# Fitting a minibinder to an Lcl C-terminal domain

A surface that mixes exposed backbone, nonpolar side chains and charges poses a chemical problem: a binder must cover the greasy parts while replacing the hydrogen bonds that polar groups made with water. Our target, an Lcl C-terminal domain-containing protein from uncultured Sulfurovum sp., presented such a surface to an 85-residue helical minibinder. Every structure, and every gain, loss or lack of change, was computed rather than measured.

Target sequence: MKTILIMILACGSYLNADFSRDDANNIVSDTTTTLQWQDDNSNETETKTWQEALDYCENLTFGGSSDWRVANINELNTLIDRTKKKIAIDEKFEHVGANTVYWTSSTSIDDHKTKSWVIDFTNGIVDGKLKVEKAYVRCVKDN

Starting binder: DLYEELPDDLKKYFDGSGEQKYKIAQEFFKRAKDPNISEGEKLKNLYNAHNFAIFASETPNLPKELKEAIKELYKEIKKELKKYQ

Predicted structure:
Amino acid sequence: MKTILIMILACGSYLNADFSRDDANNIVSDTTTTLQWQDDNSNETETKTWQEALDYCENLTFGGSSDWRVANINELNTLIDRTKKKIAIDEKFEHVGANTVYWTSSTSIDDHKTKSWVIDFTNGIVDGKLKVEKAYVRCVKDN
Amino acid sequence: DLYEELPDDLKKYFDGSGEQKYKIAQEFFKRAKDPNISEGEKLKNLYNAHNFAIFASETPNLPKELKEAIKELYKEIKKELKKYQ
Repeated sequence: MKTILIMILACGSYLNADFSRDDANNIVSDTTTTLQWQDDNSNETETKTWQEALDYCENLTFGGSSDWRVANINELNTLIDRTKKKIAIDEKFEHVGANTVYWTSSTSIDDHKTKSWVIDFTNGIVDGKLKVEKAYVRCVKDN
Repeated sequence: DLYEELPDDLKKYFDGSGEQKYKIAQEFFKRAKDPNISEGEKLKNLYNAHNFAIFASETPNLPKELKEAIKELYKEIKKELKKYQ
């Protein structure tokens, strides 16, 4: 009992939720990165080509802000939670598309002209996807 | 034994240098080669190693030697991942 409490407290600041949700605005804030994330119905229902995803975030006005963008691969990686059994995303995110594949703004090393990186939240793995194919979008902004 | 809680540490390194991400990838790859872990844990470590090698490679202005080291690590990680296909 005390040993478990001490480990939780010692890991508590280490394992404290990095994410907090503003349900009124459908925004998830990350205290570690200071980034803010869109989390509404569009993130689970709409797929876009890579260029459409870039344009969508750049044109988005959401939660009183208009400086949204597609996250780079490092930023989107911070959402991965491998302790989850089915969908490897932090539990504060309520809107995840059925296919679970999300665009990053980072072009693929394997073929930077035709592919960009995506994260497949089924298992939290990065993969290259043809820019003309469709994937889900989750916009991010600096705080 | 290393802690299984490395994922939380990884979030802190999202802004890290390409060298830091490379070292994280190396650590996950090393853990994946531990003969005493389950195949499920081996695969999780390979996924993390794979992702962090990519994160390192996407860092701007990498020194040439580091860029080559990252490429070699990525090849080895992919070789191990193919065993699970």

Each mutant was compared with its parent, the best design up to that point. All substitutions were in the binder.

## 1. Positions 9, 11, 21 and 51

D9→H, K11→E, K21→N and N51→W gave a predicted loss. No reliable binding geometry emerged. Binder N51 had hydrogen-bonded to the backbone of target G124 and V126, and binder K21 to target N74. Tryptophan could hardly mimic that small amide, though any of the substitutions may have contributed.

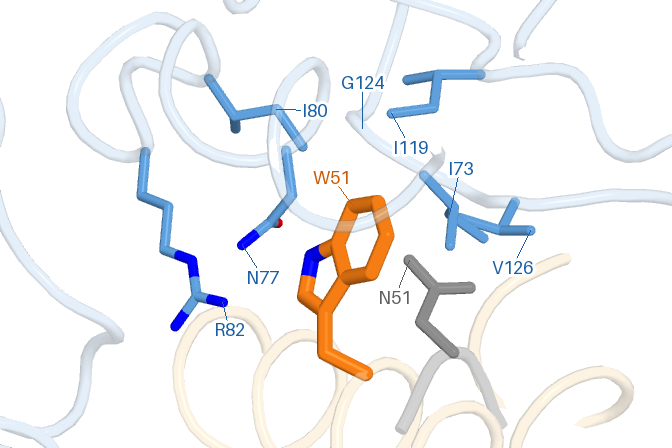
N51→W near target G124 and V126, with the old side chain gray, the new one orange and target residues blue. Here and below, any dashes link polar atoms that lie close in one sampled model; the text follows the consensus of the predictions, so the two can differ.

## 2. Positions 2, 9, 13 and 50

L2→E, D9→S, Y13→F and H50→R were predicted to stabilize the complex, and this mutant became the parent. In helix 3, arginine kept histidine's hydrogen bond to the target V126 backbone and added a salt bridge to target D127, a plausible contribution. The binder also shifted, bringing its Y74 against target I109 and D110 while its N48 left target R82.

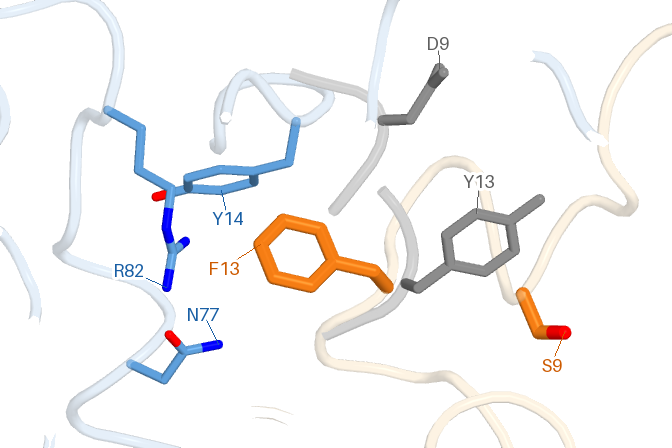
Y13→F and D9→S with target Y14, N77 and R82.

## 3. Positions 6, 14, 31 and 74

A large predicted loss followed L6→A, F14→Y, R31→F and Y74→F. The mutant could not be placed with confidence. Binder Y74, in helix 4, had hydrogen-bonded to target D110, which phenylalanine's side chain cannot do. That was one possible cause, alongside the hydroxyl added at binder position 14.

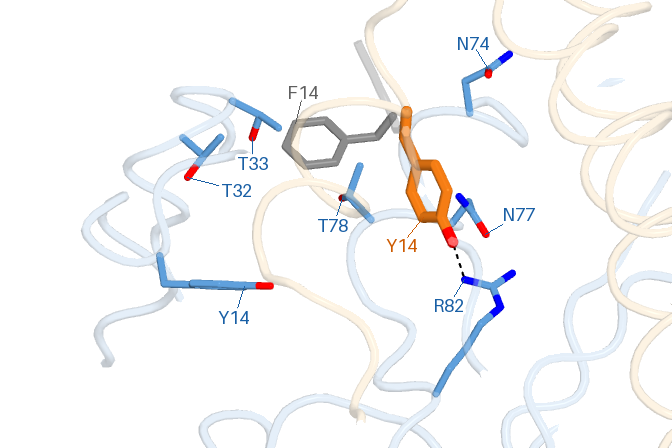
F14→Y among target Y14, T33, N74 and T78.

## 4. Position 58

E58→R alone was predicted to destabilize the complex severely. The glutamate, in helix 3, had rested against target I73 and S106, whereas the mutant had no dependable placement. Arginine's extra length or reversed charge presumably suited this spot poorly.

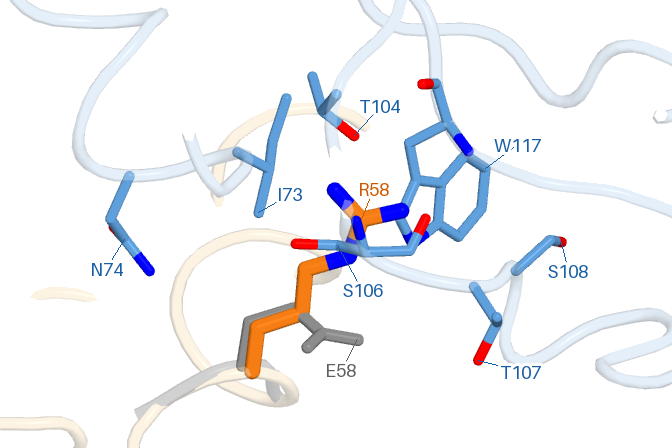
E58→R near target I73, S106 and W117.

## 5. Positions 14, 31 and 50

F14→L, R31→F and R50→N produced a large predicted loss, leaving the binding mode uncertain. Asparagine could not reproduce the salt bridge from binder R50 to target D127, but the smaller side chain at binder position 14 or the new aromatic at 31 might also have mattered.

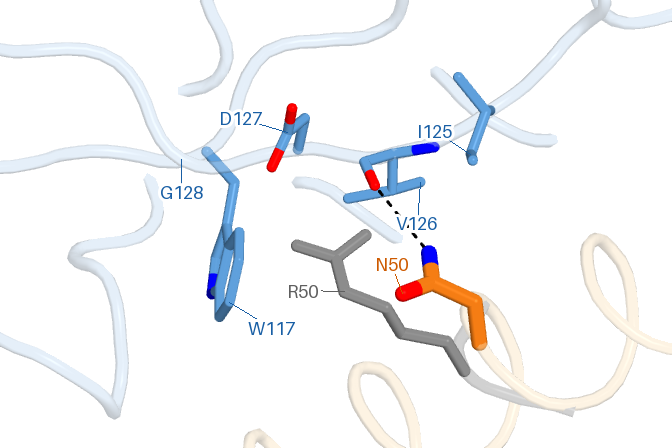
R50→N beside target I125, V126 and D127.

## 6. Position 16

G16→M brought a large predicted gain and was carried forward. Neither residue at this loop position touched the target consistently, although the binder moved and its F13 settled against target N77. Replacing flexible glycine may have restrained the loop, but the contacts did not explain so large an effect.

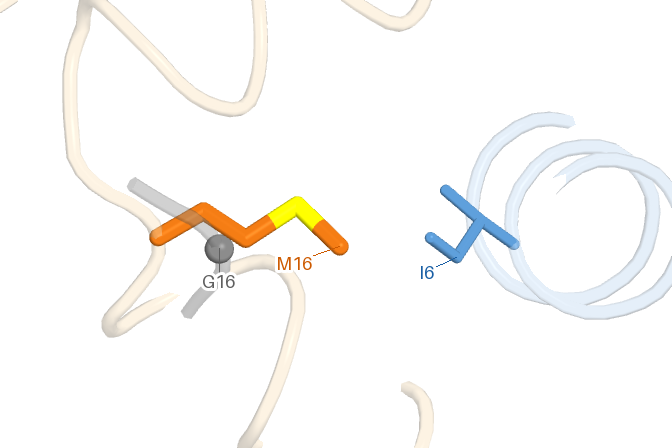
G16→M with target I6.

## 7. Positions 24, 58 and 78

With I24→L, E58→R and K78→R, the predicted loss was large. No convincing arrangement was found. Binder I24 had packed against target I6, and binder K78 had paired with target D110. Both replacements were conservative, so E58→R, already damaging alone, was the likeliest cause.

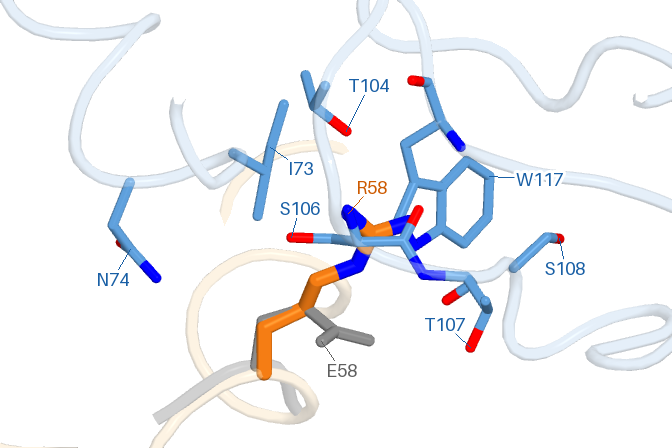
E58→R with target I73, S106, T107 and W117.

## 8. Position 21

K21→R left predicted stability essentially unchanged, and the parent stayed. In helix 2, lysine's hydrogen bond to target N74 gave way to arginine packing against the same residue as the binder shifted. That particular bond appeared replaceable.

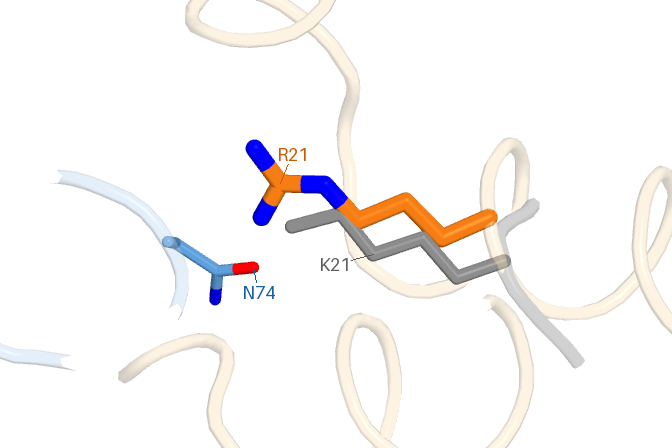
K21→R beside target N74.

## 9. Positions 10, 27 and 71

L10→G, E27→Q and K71→H yielded a predicted gain, making this mutant the parent. Binder L10, in helix 1, had touched target A17; glycine instead formed a backbone-to-backbone hydrogen bond with target I80. Binder D8 made a similar bond with target R82, against which binder L6 now packed. Removing leucine perhaps let the chains approach, although the share of Q27 and H71, neither in steady contact, was unknown.

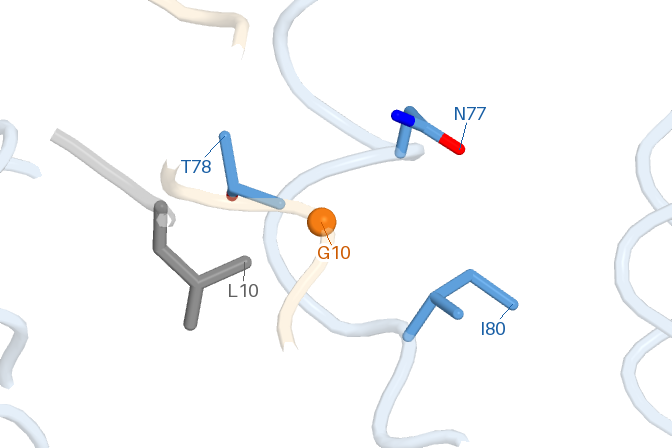
L10→G near target N77, T78 and I80.

## 10. Positions 6, 11, 14 and 50

L6→E, K11→Q, F14→M and R50→P were predicted to be about neutral and were not kept. The salt bridges from binder K11 to target D18 and D30 vanished, as did the contacts of binder R50 and the backbone bonds to target I80 and R82. Methionine still covered target E75 and T78, and new contacts with target S13, L15 and N16 may have compensated.

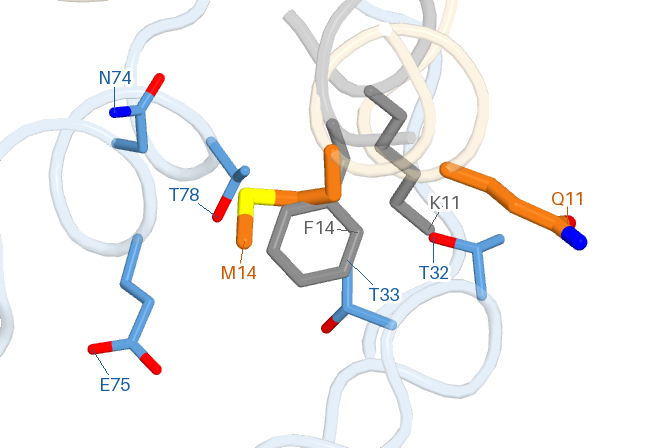
K11→Q and F14→M with target T32, T33, E75 and T78.

## 11. Positions 8, 21 and 58

D8→E, K21→M and E58→Q were predicted to destabilize the complex sharply. The model offered no trustworthy placement. Methionine removed the amine that had bonded to target N74, and glutamine removed the charge beside target I73 and S106. The latter fitted a preference for glutamate at binder position 58 without proving it.

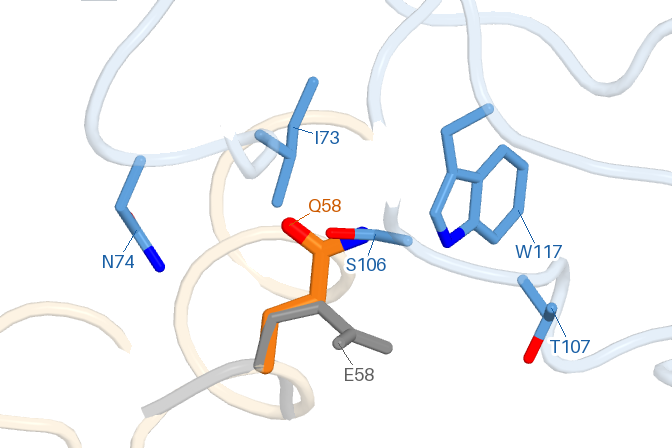
E58→Q near target I73, S106 and W117.

## 12. Positions 8, 54 and 55

D8→W, I54→Y and F55→M led to a large predicted loss, with the interface unresolved. In helix 3, binder I54 had fitted against target W117 and V126, and binder F55 against target I73, N77 and V126. Reshaping both neighbors may have spoiled this largely hydrophobic fit, while tryptophan could have crowded target R82 and T83.

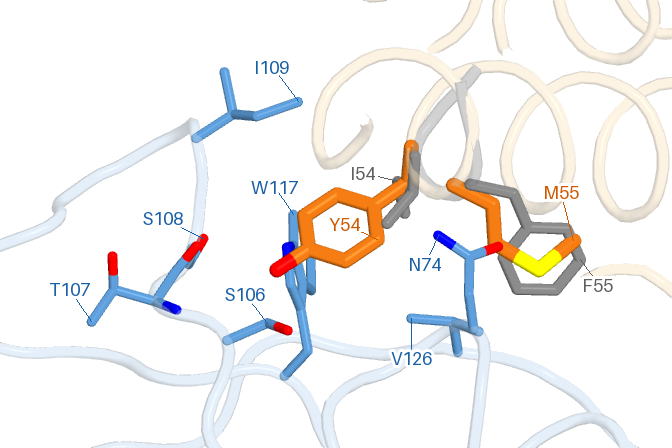
F55→M and I54→Y near target N74, W117 and V126.

## 13. Positions 8, 10, 11 and 78

Predicted stability scarcely moved with D8→V, G10→S, K11→Q and K78→N, so the parent remained. The mutant gave up backbone bonds to target I80 and R82 and salt bridges to target D18, D30 and D110. Binder S10 met target T78, and binder F13 met target N74 and N77. That packing may have offset the missing bonds, since exposed ion pairs often contribute little.

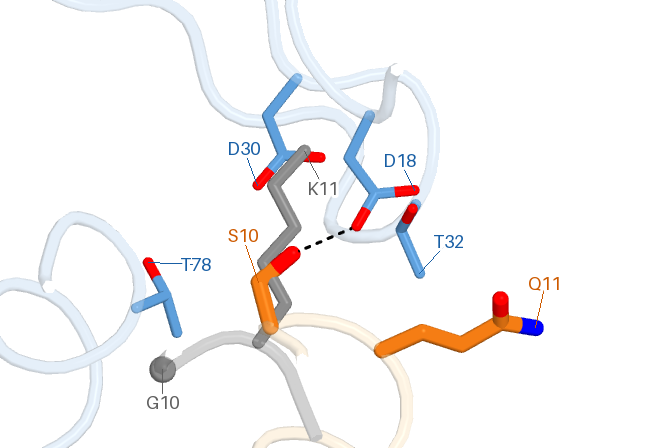
K11→Q and G10→S with target D18, D30, T32 and T78.

## 14. Positions 6, 47, 50 and 55

L6→V, Y47→H, R50→S and F55→I were predicted to destabilize the complex. Valine and histidine kept their predecessors' partners, target R82 and I125. Serine lost arginine's contacts, and isoleucine no longer reached target I73 or V126. Because mutant 10 had tolerated losing binder R50, the missing aromatic ring seemed the stronger explanation.

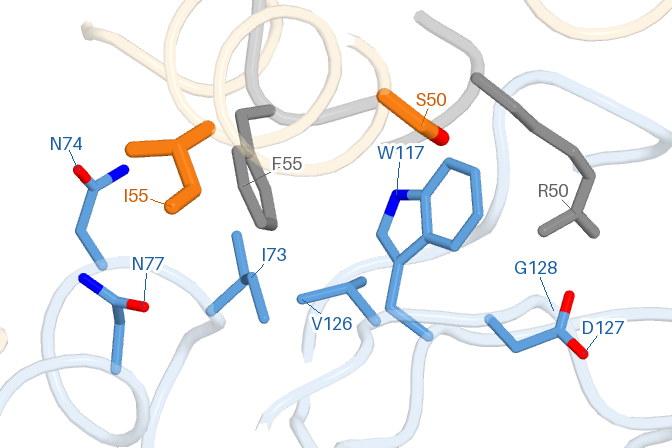
F55→I and R50→S with target I73, N77, V126 and D127.

## 15. Positions 6, 14, 50 and 55

A large loss was predicted for L6→Q, F14→Y, R50→H and F55→E. No clear binding mode remained. Glutamate would have put a charge where binder F55 covered target I73 and V126, probably a costly burial. Tyrosine also added a hydroxyl where binder F14 met target T33, E75 and T78.

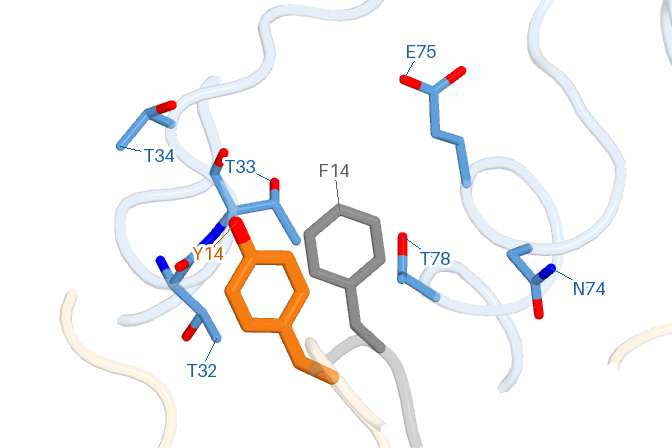
F14→Y near target T33, E75 and T78.

## 16. Positions 11, 14 and 51

K11→R, F14→T and N51→D caused a large predicted loss. Arginine preserved the salt bridges to target D18 and D30, but threonine only grazed the patch that phenylalanine had covered. Aspartate, lacking asparagine's hydrogen-bond donor, lost the bonds to the target G124 and V126 backbone. These last two substitutions were the likelier causes.

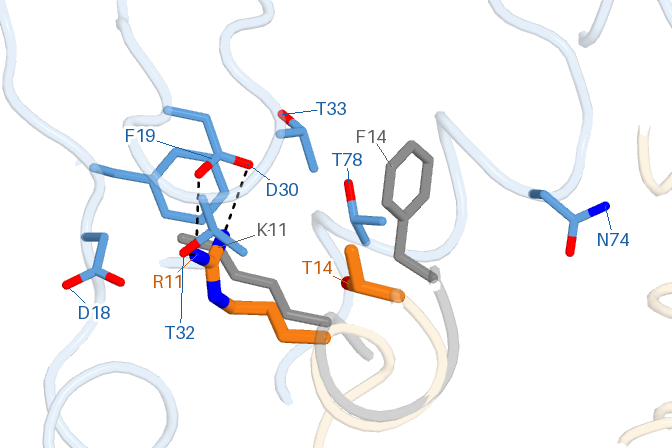
K11→R and F14→T with target D18, D30, T33 and T78.

## What this target favors

Mutant 9 was the best design, with a confidently modelled interface and a large predicted gain over the start. It carried L2→E, D9→S, L10→G, Y13→F, G16→M, E27→Q, H50→R and K71→H.

Final binder: DEYEELPDSGKKFFDMSGEQKYKIAQQFFKRAKDPNISEGEKLKNLYNARNFAIFASETPNLPKELKEAIHELYKEIKKELKKYQ

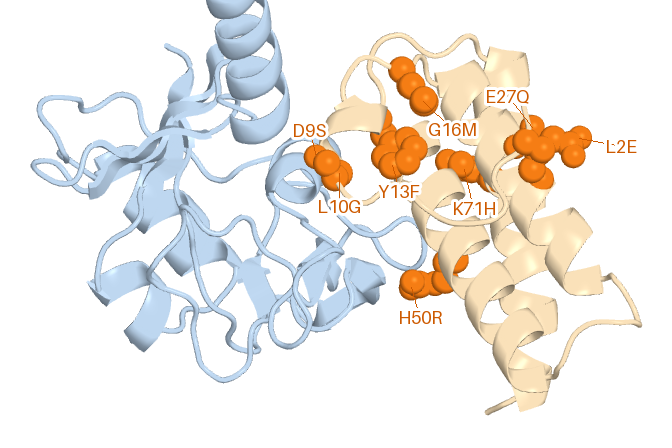
The final complex, with the target pale blue, the binder pale orange and side chains differing from the start as orange spheres.

The predictions favored an interface built on binder helix 3: an amide at 51 for the target G124 and V126 backbone, isoleucine at 54 against target W117, an aromatic at 55 over target I73 and V126, and glutamate at 58. On either side, they favored a sizeable nonpolar residue at binder 14 and tyrosine at binder 74. Methionine at binder 16 helped without steady contact, and a small residue at binder 10 suited the approach to target I80.

The salt bridges from binder K11, R50 and K78 complemented target aspartates, but each could be traded away in some context. The clearest thing to avoid was arginine at binder 58. Replacing binder N51 or F55, or putting tyrosine, leucine or threonine at binder 14, also accompanied predicted losses, though always alongside other substitutions.